Edits to a minibinder against a HicB family antitoxin

A single cysteine sits among the acidic side chains and small alanines of this binding site. It lies on a helix of the target, a bacterial HicB family antitoxin from a type II toxin-antitoxin system.

Target sequence: MARSQLQFAYPMQVTEDDAGRLLARFPDFPEALTDAPDLETLLEEATDCLDEAVAARIAEGMPLPQPAQTVKGRVHRITLPAQTAAKAALYAALQDSGLTKSGLARRLGCDEKEVRRMLDPRHATRLPRIEAALDALGKRLVVHTEDVA

Starting binder, 92 residues: MSEEERMARAQILRALFRLERLTRGYGFKVEVKSDGHIIYKTRKGVLGEYKNGELLSFNKKISPSIKRYMDIAAKLATKIENPAEFIKKHFQ

Structure prediction before any mutation:
């Protein structure tokens, strides 16, 4: 069986303008353009920018793309904050299932408002609740860590 | 709805989420009227006011980042249908 792994770490391309400012572009999220005076600031802003872009797409019912694999230039991989990543995983699983939010609510024994909150990265949701929702969709949340370079 | 309008909606939400983050702790609110009036505020007062994408006034003490995202969201709101209804649906 082929390994199935959904990752929420997206490539960010960095370029520099004539004034020395750094520009960040996400090929997978063209709306997540940002800039900063230096790399340290850019990396912080980029994480927030990606987090906000993902939340906005979820709110609009837009698909979340798989991270591009081959991106040229100066590239940094930006990892979504953990709660956003877990909720993005739930969102993707719901889309894959073909169920509506009310359909998932019925499976969980809750109302649709609770499902909307579970999917919204701007609301806190206890991790066991997200895991239960994923389980109802036949999915398991797998967490990995990696060294920070 | 067109792909262009859907993307504009996502961009408005991202700008507003950014404003909420930049004003964390002060209770960010946005009031949008059908006549194109948009007011950004917190518990400490009005951050800025726009009409049909044009700036009417703003608190000169706010950071340039806050000003920029208010500008972006206000301008993009003129490019979608029913911006008041859309923003109220996601912010209250």
């Amino acid at each position: 069986m082929a390994r199935s792994q959904l990752q929420f770490a997206y490539p960010m391309q960095v370029t520099e303008d004539d004034a020395g400012r750094l520009l960040a572009r996400f090929p997978d999220f063209p709306e997540a353009l940002t800039d900063a005076p230096d790399l340290e600031t850019l990396l912080e802003e980029a994480t927030d920018c990606l987090d906000e872009a993902v939340a906005a797409r979820i709110a609009e019912g837009m698909p979340l793309p798989q991270p591009a694999q081959t991106v040229k230039g100066r590239v940094h991989r930006i990892t979504l904050p953990a709660q956003t990543a877990a909720k993005a995983a739930l969102y993707a699983a719901l889309q894959d299932s073909g169920l509506t939010k009310s359909g998932l609510a019925r499976r969980l024994g809750c109302d649709e408002k609770e499902v909307r909150r579970m999917l919204d990265p701007r609301h806190a949701t206890r991790l066991p609740r997200i895991e239960a929702a994923l389980d109802a969709l036949g999915k398991r949340l797998v967490v990995h860590t990696e060294d920070v370079a | 709805m067109s792909e262009e309008e859907r993307m504009a909606r996502a961009q408005i939400l991202r700008a507003l989420f950014r404003l909420e983050r930049l004003t964390r702790g002060y209770g960010f609110k946005v009031e949008v009227k059908s006549d194109g009036h948009i007011i950004y505020k917190t518990r400490k007062g009005v951050l800025g006011e726009y009409k049909n994408g044009e700036l009417l006034s703003f608190n000169k003490k706010i950071s340039p980042s806050i000003k920029r995202y208010m500008d972006i969201a206000a301008k993009l709101a003129t490019k979608i249908e029913n911006p008041a209804e859309f923003i109220k649906k996601h912010f209250q």

All structures and binding effects here are computed, and only experiments could confirm them. Each variant makes one binder edit to the reference, meaning the best design so far, and is compared with it.

1. R21, on the binder's first helix, forms salt bridges with target D48, D51 and E52. Would you expect R21N to help the binder engage the target? No, it is predicted to hinder engagement. No reliable pose emerges, but a short, neutral asparagine probably cannot replace those charge pairs. The starting design remains the reference.

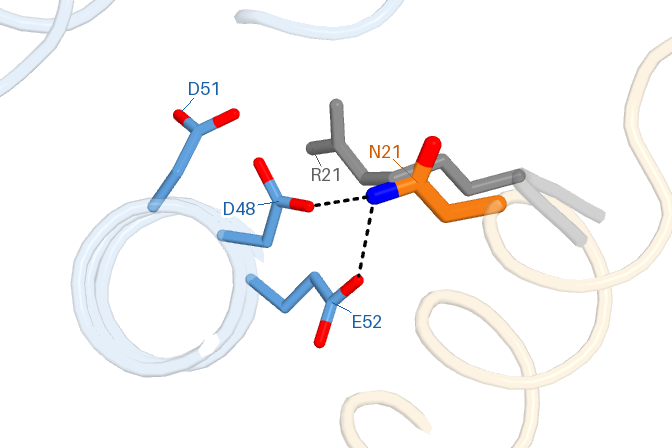
R21N is shown near target D48, D51 and E52, with the old side chain gray, the new one orange and target residues blue. Throughout, dashed lines are the polar contacts of just the one model drawn; the text counts only contacts that most of the models share.

2. Besides pairing with those acids, R21 rests against target D48. Is R21Y a gain-of-affinity edit? No, predicted affinity falls sharply, and R21 stays. The binder's placement is uncertain, though an uncharged ring seems a poor partner for a cluster of carboxylates.

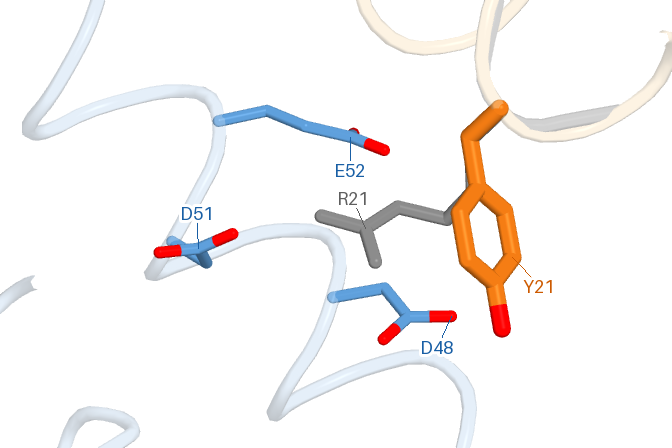
R21Y is laid onto the reference pose beside target D48, D51 and E52.

3. R9, also on the first helix, lies against target E60. Is binding impaired by R9K? Yes, modelled binding is badly impaired, so the edit is dropped. There is no dependable structure to inspect. Since lysine keeps the charge, arginine's reach or its flat guanidinium group may be what matters.

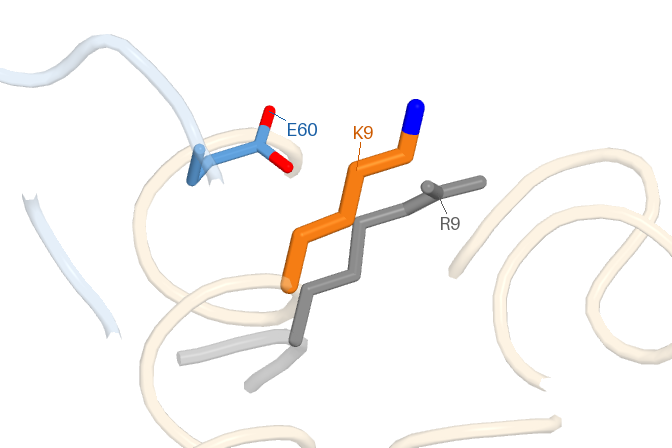
R9K is shown with target E60.

4. R14, midway along the first helix, hydrogen-bonds to the backbone of target E31, touches A32, C49 and A53, and pairs with E52. Is binding lost with R14K? No, the prediction is a gain, and this variant becomes the reference. K14 gives up the hydrogen bond but keeps the salt bridge and lies against target E31, C49, E52 and A53. Elsewhere, binder Y69 gains a hydrogen bond to the backbone of target L33, while binder F91 leaves target R122. Arginine's broad polar head may fit this partly nonpolar patch poorly.

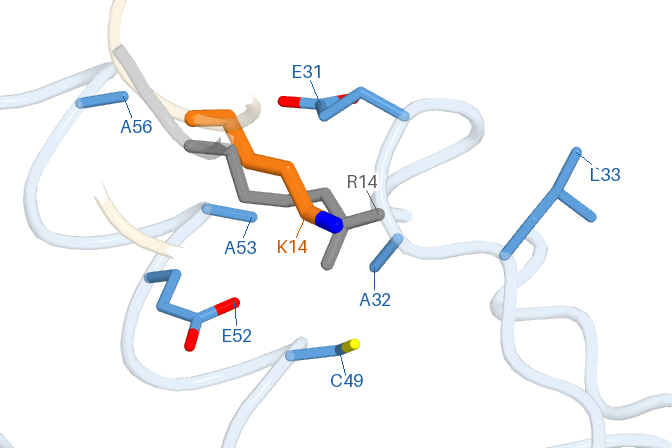
R14K is shown among target E31, A32, C49, E52 and A53.

5. R18, a turn further along, forms salt bridges with target E45 and E52 and touches C49. True or false: R18A would cost the binder some of its binding? False; predicted binding improves, and the new reference carries R14K and R18A. A18 only grazes target E52. Binder M7 and A10 now meet target R57, and binder Q11 meets target E31, although R21 loses its bridges to target D48 and D51. Removing a long side chain may let the helix settle more comfortably.

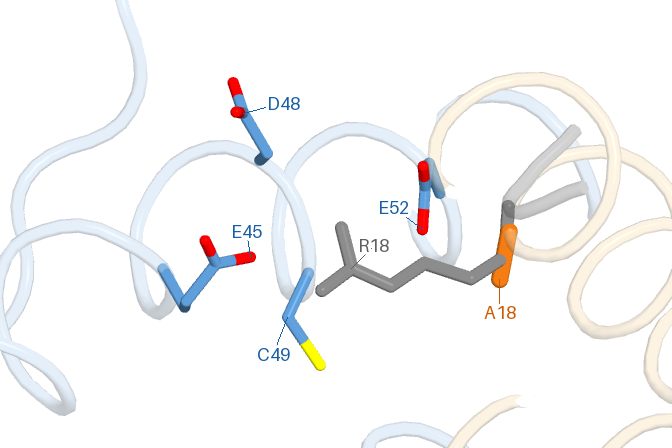
R18A is shown with target E45, D48, C49 and E52.

6. R68, on the binder's second helix, leans on target L33 and forms a salt bridge with D35. Does R68H hurt binding? Yes, it is predicted to hurt a great deal, and R68 is kept. The pose is unresolved, but histidine, shorter and mostly neutral, is unlikely to sustain that bridge.

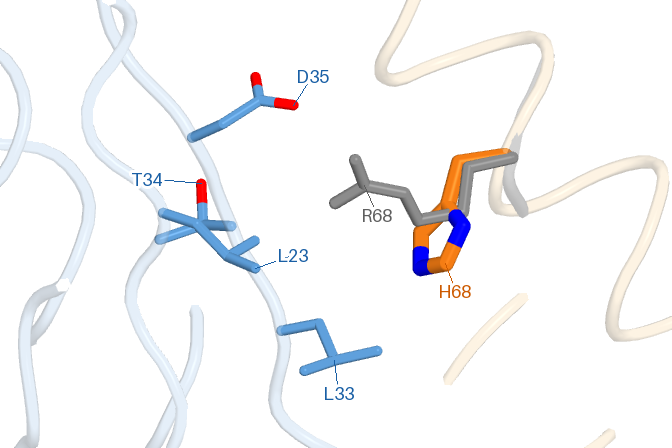
R68H is laid onto the reference pose near target L33, T34 and D35.

7. E20, on the first helix, pairs with target R122. Would you expect E20I to help engagement? No, engagement is expected to weaken, so the edit is set aside. I20 makes no consistent contact with the target, which suggests that a useful salt bridge is lost with nothing in return.

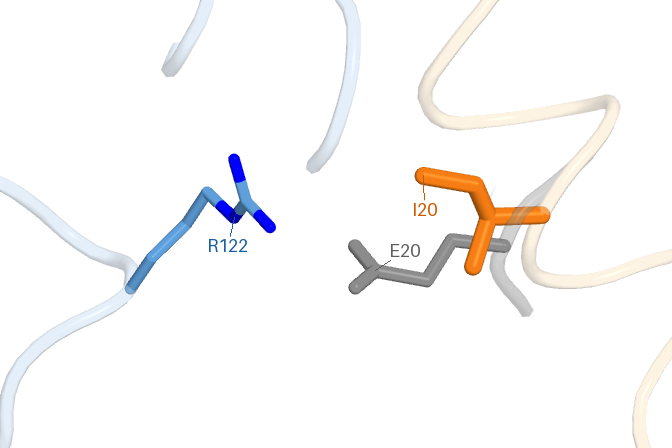
E20I is shown with target R122.

8. L13, on the first helix, sits against target A56 and E60. Does L13V bring a gain in affinity? No, computed affinity is greatly reduced, and L13 stays. No trustworthy pose is found. Valine may be too short to reach the small alanine, and its branching near the backbone suits a helix less well.

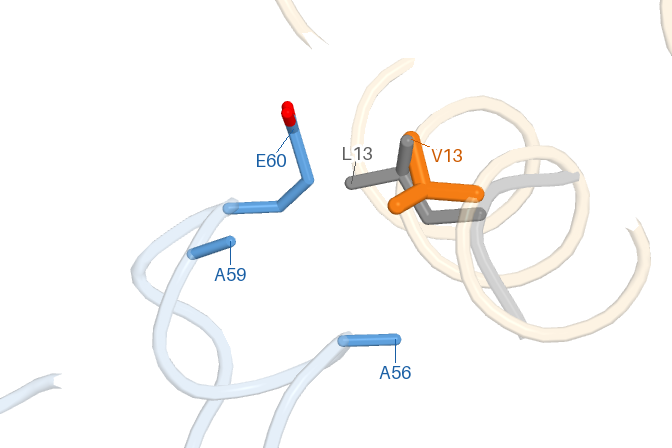
L13V is laid onto the reference pose by target A56, A59 and E60.

9. A10, on the same helix, touches target R57 and E60. Is binding impaired by A10W? Yes, severely in the prediction, so the reference keeps A10. The new contacts cannot be read reliably, but a tryptophan probably has no room where the two helices approach so closely.

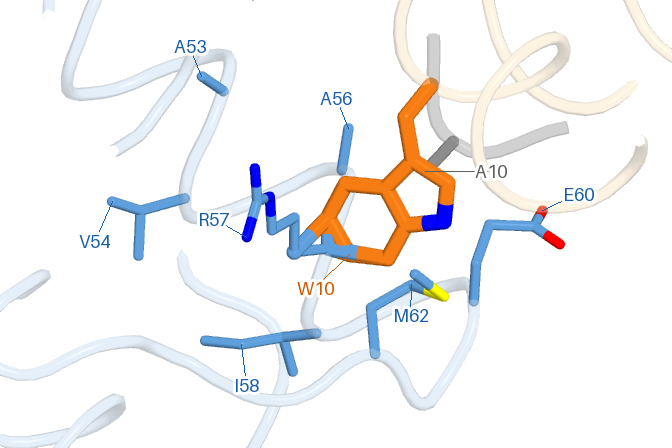
A10W is shown near target A53, A56, R57, E60 and M62.

10. In the current reference, R21 bridges to target E45 and E52 and rests against D48. Is binding lost with R21D? Yes, predicted binding declines steeply, and the edit is discarded. Although the pose is uncertain, repulsion between aspartate and the target's acids is a likely contributor.

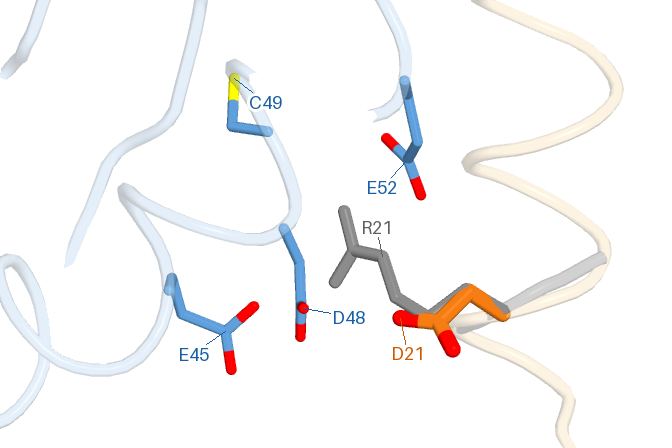
R21D is laid onto the reference pose near target E45, D48 and E52.

11. Back near the start of the first helix, R9 still contacts target E60. True or false: R9E would cost some binding? True, the modelled loss is large, and R9 remains. No convincing complex results. Glutamate may repel target E60, but the lysine variant suggests that arginine's shape counts as well as its charge.

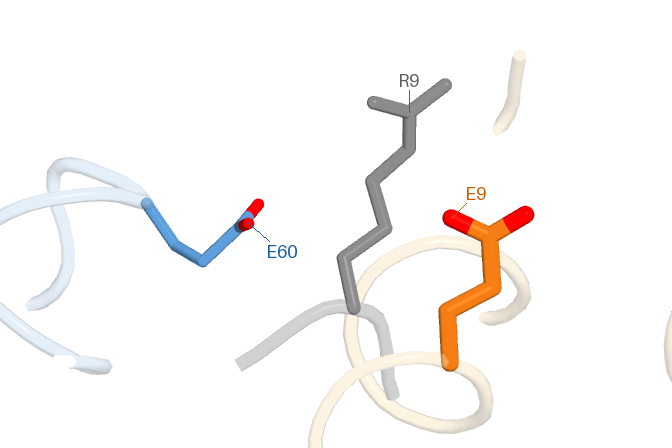
R9E is shown beside target E60.

12. R21 offers both charge, toward target E45 and E52, and a long chain that lies along D48 and E52. Does R21M hurt binding? Yes, predicted binding suffers heavily, and the reference is unchanged. With no secure pose, the inference is that a long, flexible side chain is insufficient without the positive tip.

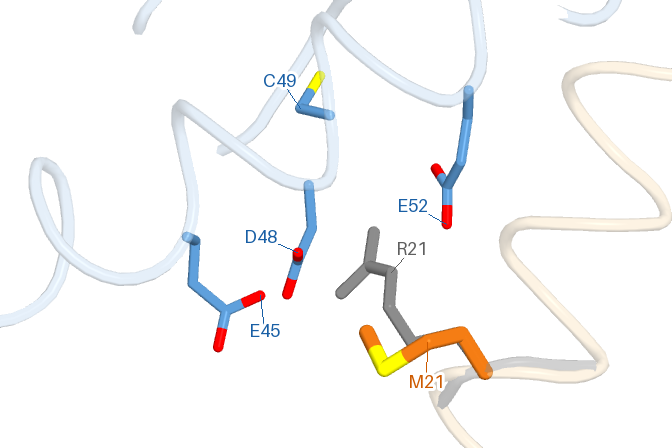
R21M is overlaid on the reference pose with target E45, D48 and E52.

13. Glutamine puts a polar amide where R21 pairs with target E45 and E52. Would you expect R21Q to help the binder engage? No, it is predicted to hinder engagement greatly, so R21 is retained. The placement is again unclear, but neutral hydrogen-bonding groups seem unable to stand in for the salt bridges.

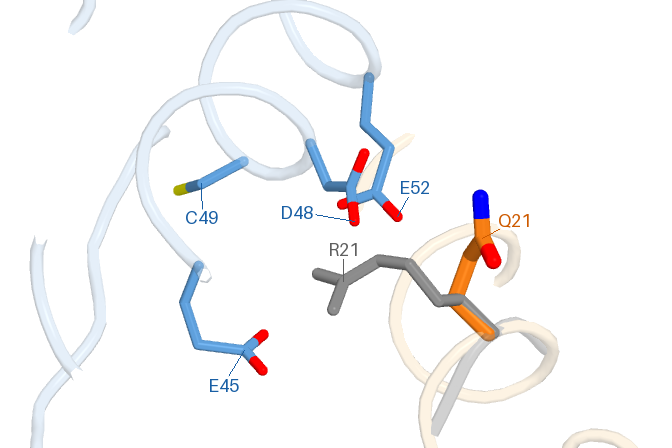
R21Q is laid onto the reference pose beside target E45, D48 and E52.

14. R6, early in the first helix, rests on M62 in a target loop. Is R6N a gain-of-affinity edit? No, expected affinity is far lower, and R6 stays. The model settles on no clear arrangement; asparagine may simply be too short to cover the methionine.

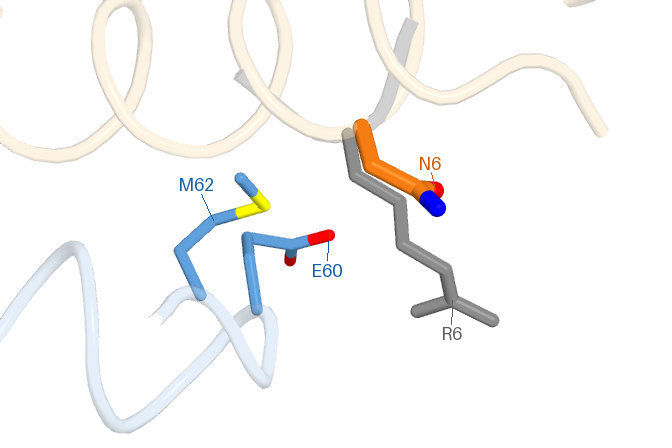
R6N is overlaid on the reference pose near target E60 and M62.

15. Q11, on the first helix, touches the target's loop residue E31. Is binding impaired by Q11Y? Yes, computed binding is strongly impaired, and the edit is not kept. Without a reliable pose, the contacts do not explain why, though a rigid ring might crowd the loop.

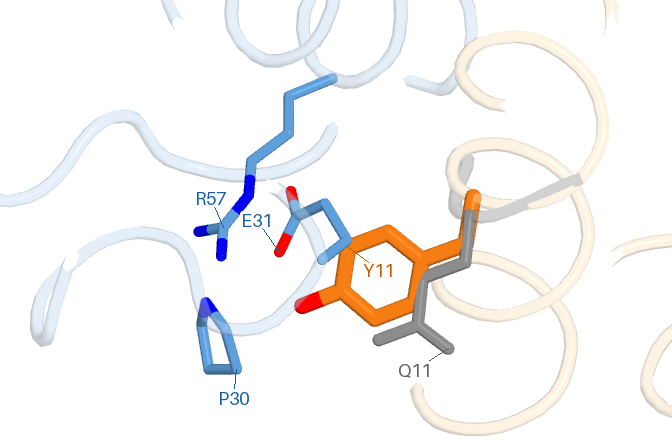
Q11Y is laid onto the reference pose by target P30, E31 and R57.

16. F17, on the first helix, spans target E52, A55, A56 and R122. Is binding lost with F17N? Yes, a large decline is predicted, so F17 remains. Where the variant would sit is unclear, but a small polar amide presumably cannot cover the alanines as the ring does.

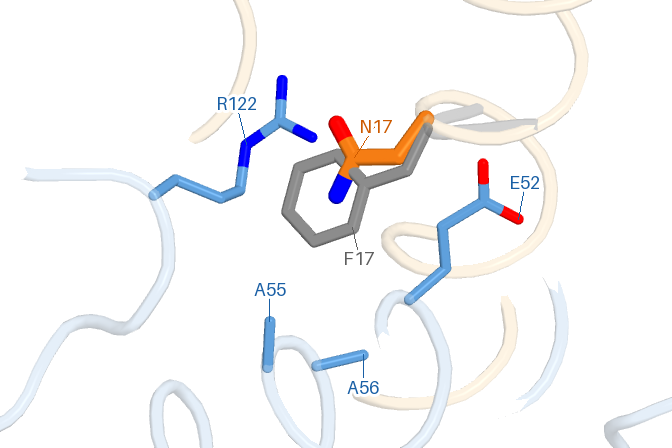
F17N is overlaid on the reference pose with target E52, A55, A56 and R122.

17. Y69, on the second helix, hydrogen-bonds to the backbone of target L33. True or false: Y69F would cost some binding? True, modelled binding weakens, and Y69 is kept. F69 has no lasting contact with the target, binder A10 loses target R57 and E60, and binder M7 shifts from target R57 to E31. Since only a hydroxyl is removed, its hydrogen bond probably helps anchor this helix.

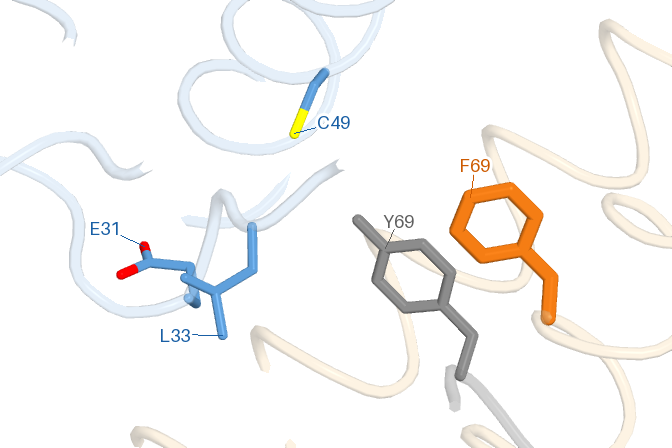
Y69F is shown with target E31, L33 and C49.

18. K14, on the first helix, lies against target E31, A32, C49 and A53 and forms a salt bridge with E52. Does K14F hurt binding? No, it is predicted to help, and this variant becomes the reference. F14 touches the same residues without the salt bridge. Binder Q11 gains a hydrogen bond to the backbone of target E31, and R21 regains its bridge to target D48. Binder M7 moves from target R57 to E31, while A10 loses target R57 and E60. Covering the cysteine and alanines with a nonpolar ring appears to be worth more than the charge pair.

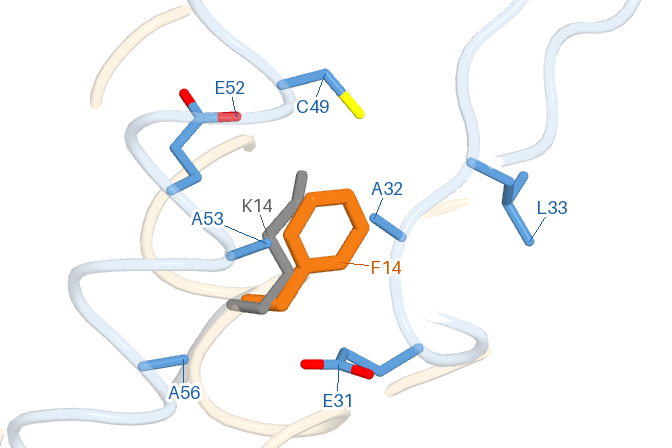
K14F is shown among target E31, A32, C49, E52 and A53.

The best design overall carries R14F and R18A relative to the start, and it is predicted to bind far better, with a confidently modelled interface.

Final sequence: MSEEERMARAQILFALFALERLTRGYGFKVEVKSDGHIIYKTRKGVLGEYKNGELLSFNKKISPSIKRYMDIAAKLATKIENPAEFIKKHFQ

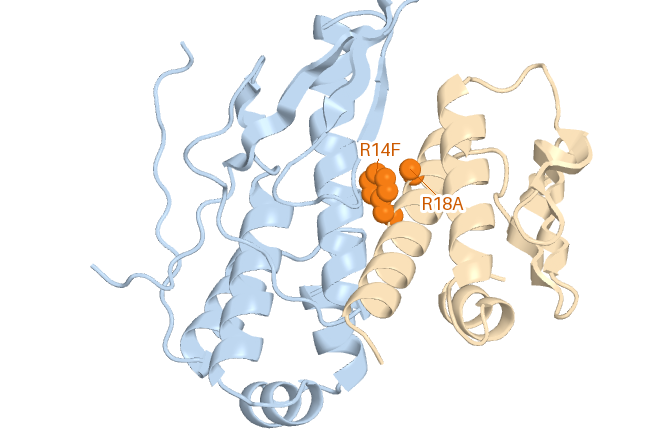
The final complex shows the target in pale blue and the binder in pale orange, with the changed side chains F14 and A18 as orange spheres.

What does this target want from a binder? The predictions favor a helix with a nonpolar center: phenylalanine at binder position 14 over target A32, C49 and A53, leucine at 13 against target A56, and phenylalanine at 17 over target A55 and A56. Alanine is preferred to tryptophan at binder position 10 and to arginine at 18, so not every available salt bridge is worth making.

Around that center, they favor arginine at binder position 21 for the target's E45, D48 and E52, with further arginines at 6, 9 and 68 for target M62, E60 and D35, respectively. Binder E20 answers target R122, while binder Q11 and Y69 supply hydrogen bonds to the target backbone at E31 and L33.

The predictions argue against neutral or acidic residues at binder position 21, large rings at 10 and 11, and shorter side chains at 6, 13, 17 and 68. Even edits that look conservative, such as R9K, L13V and Y69F, are expected to cost binding.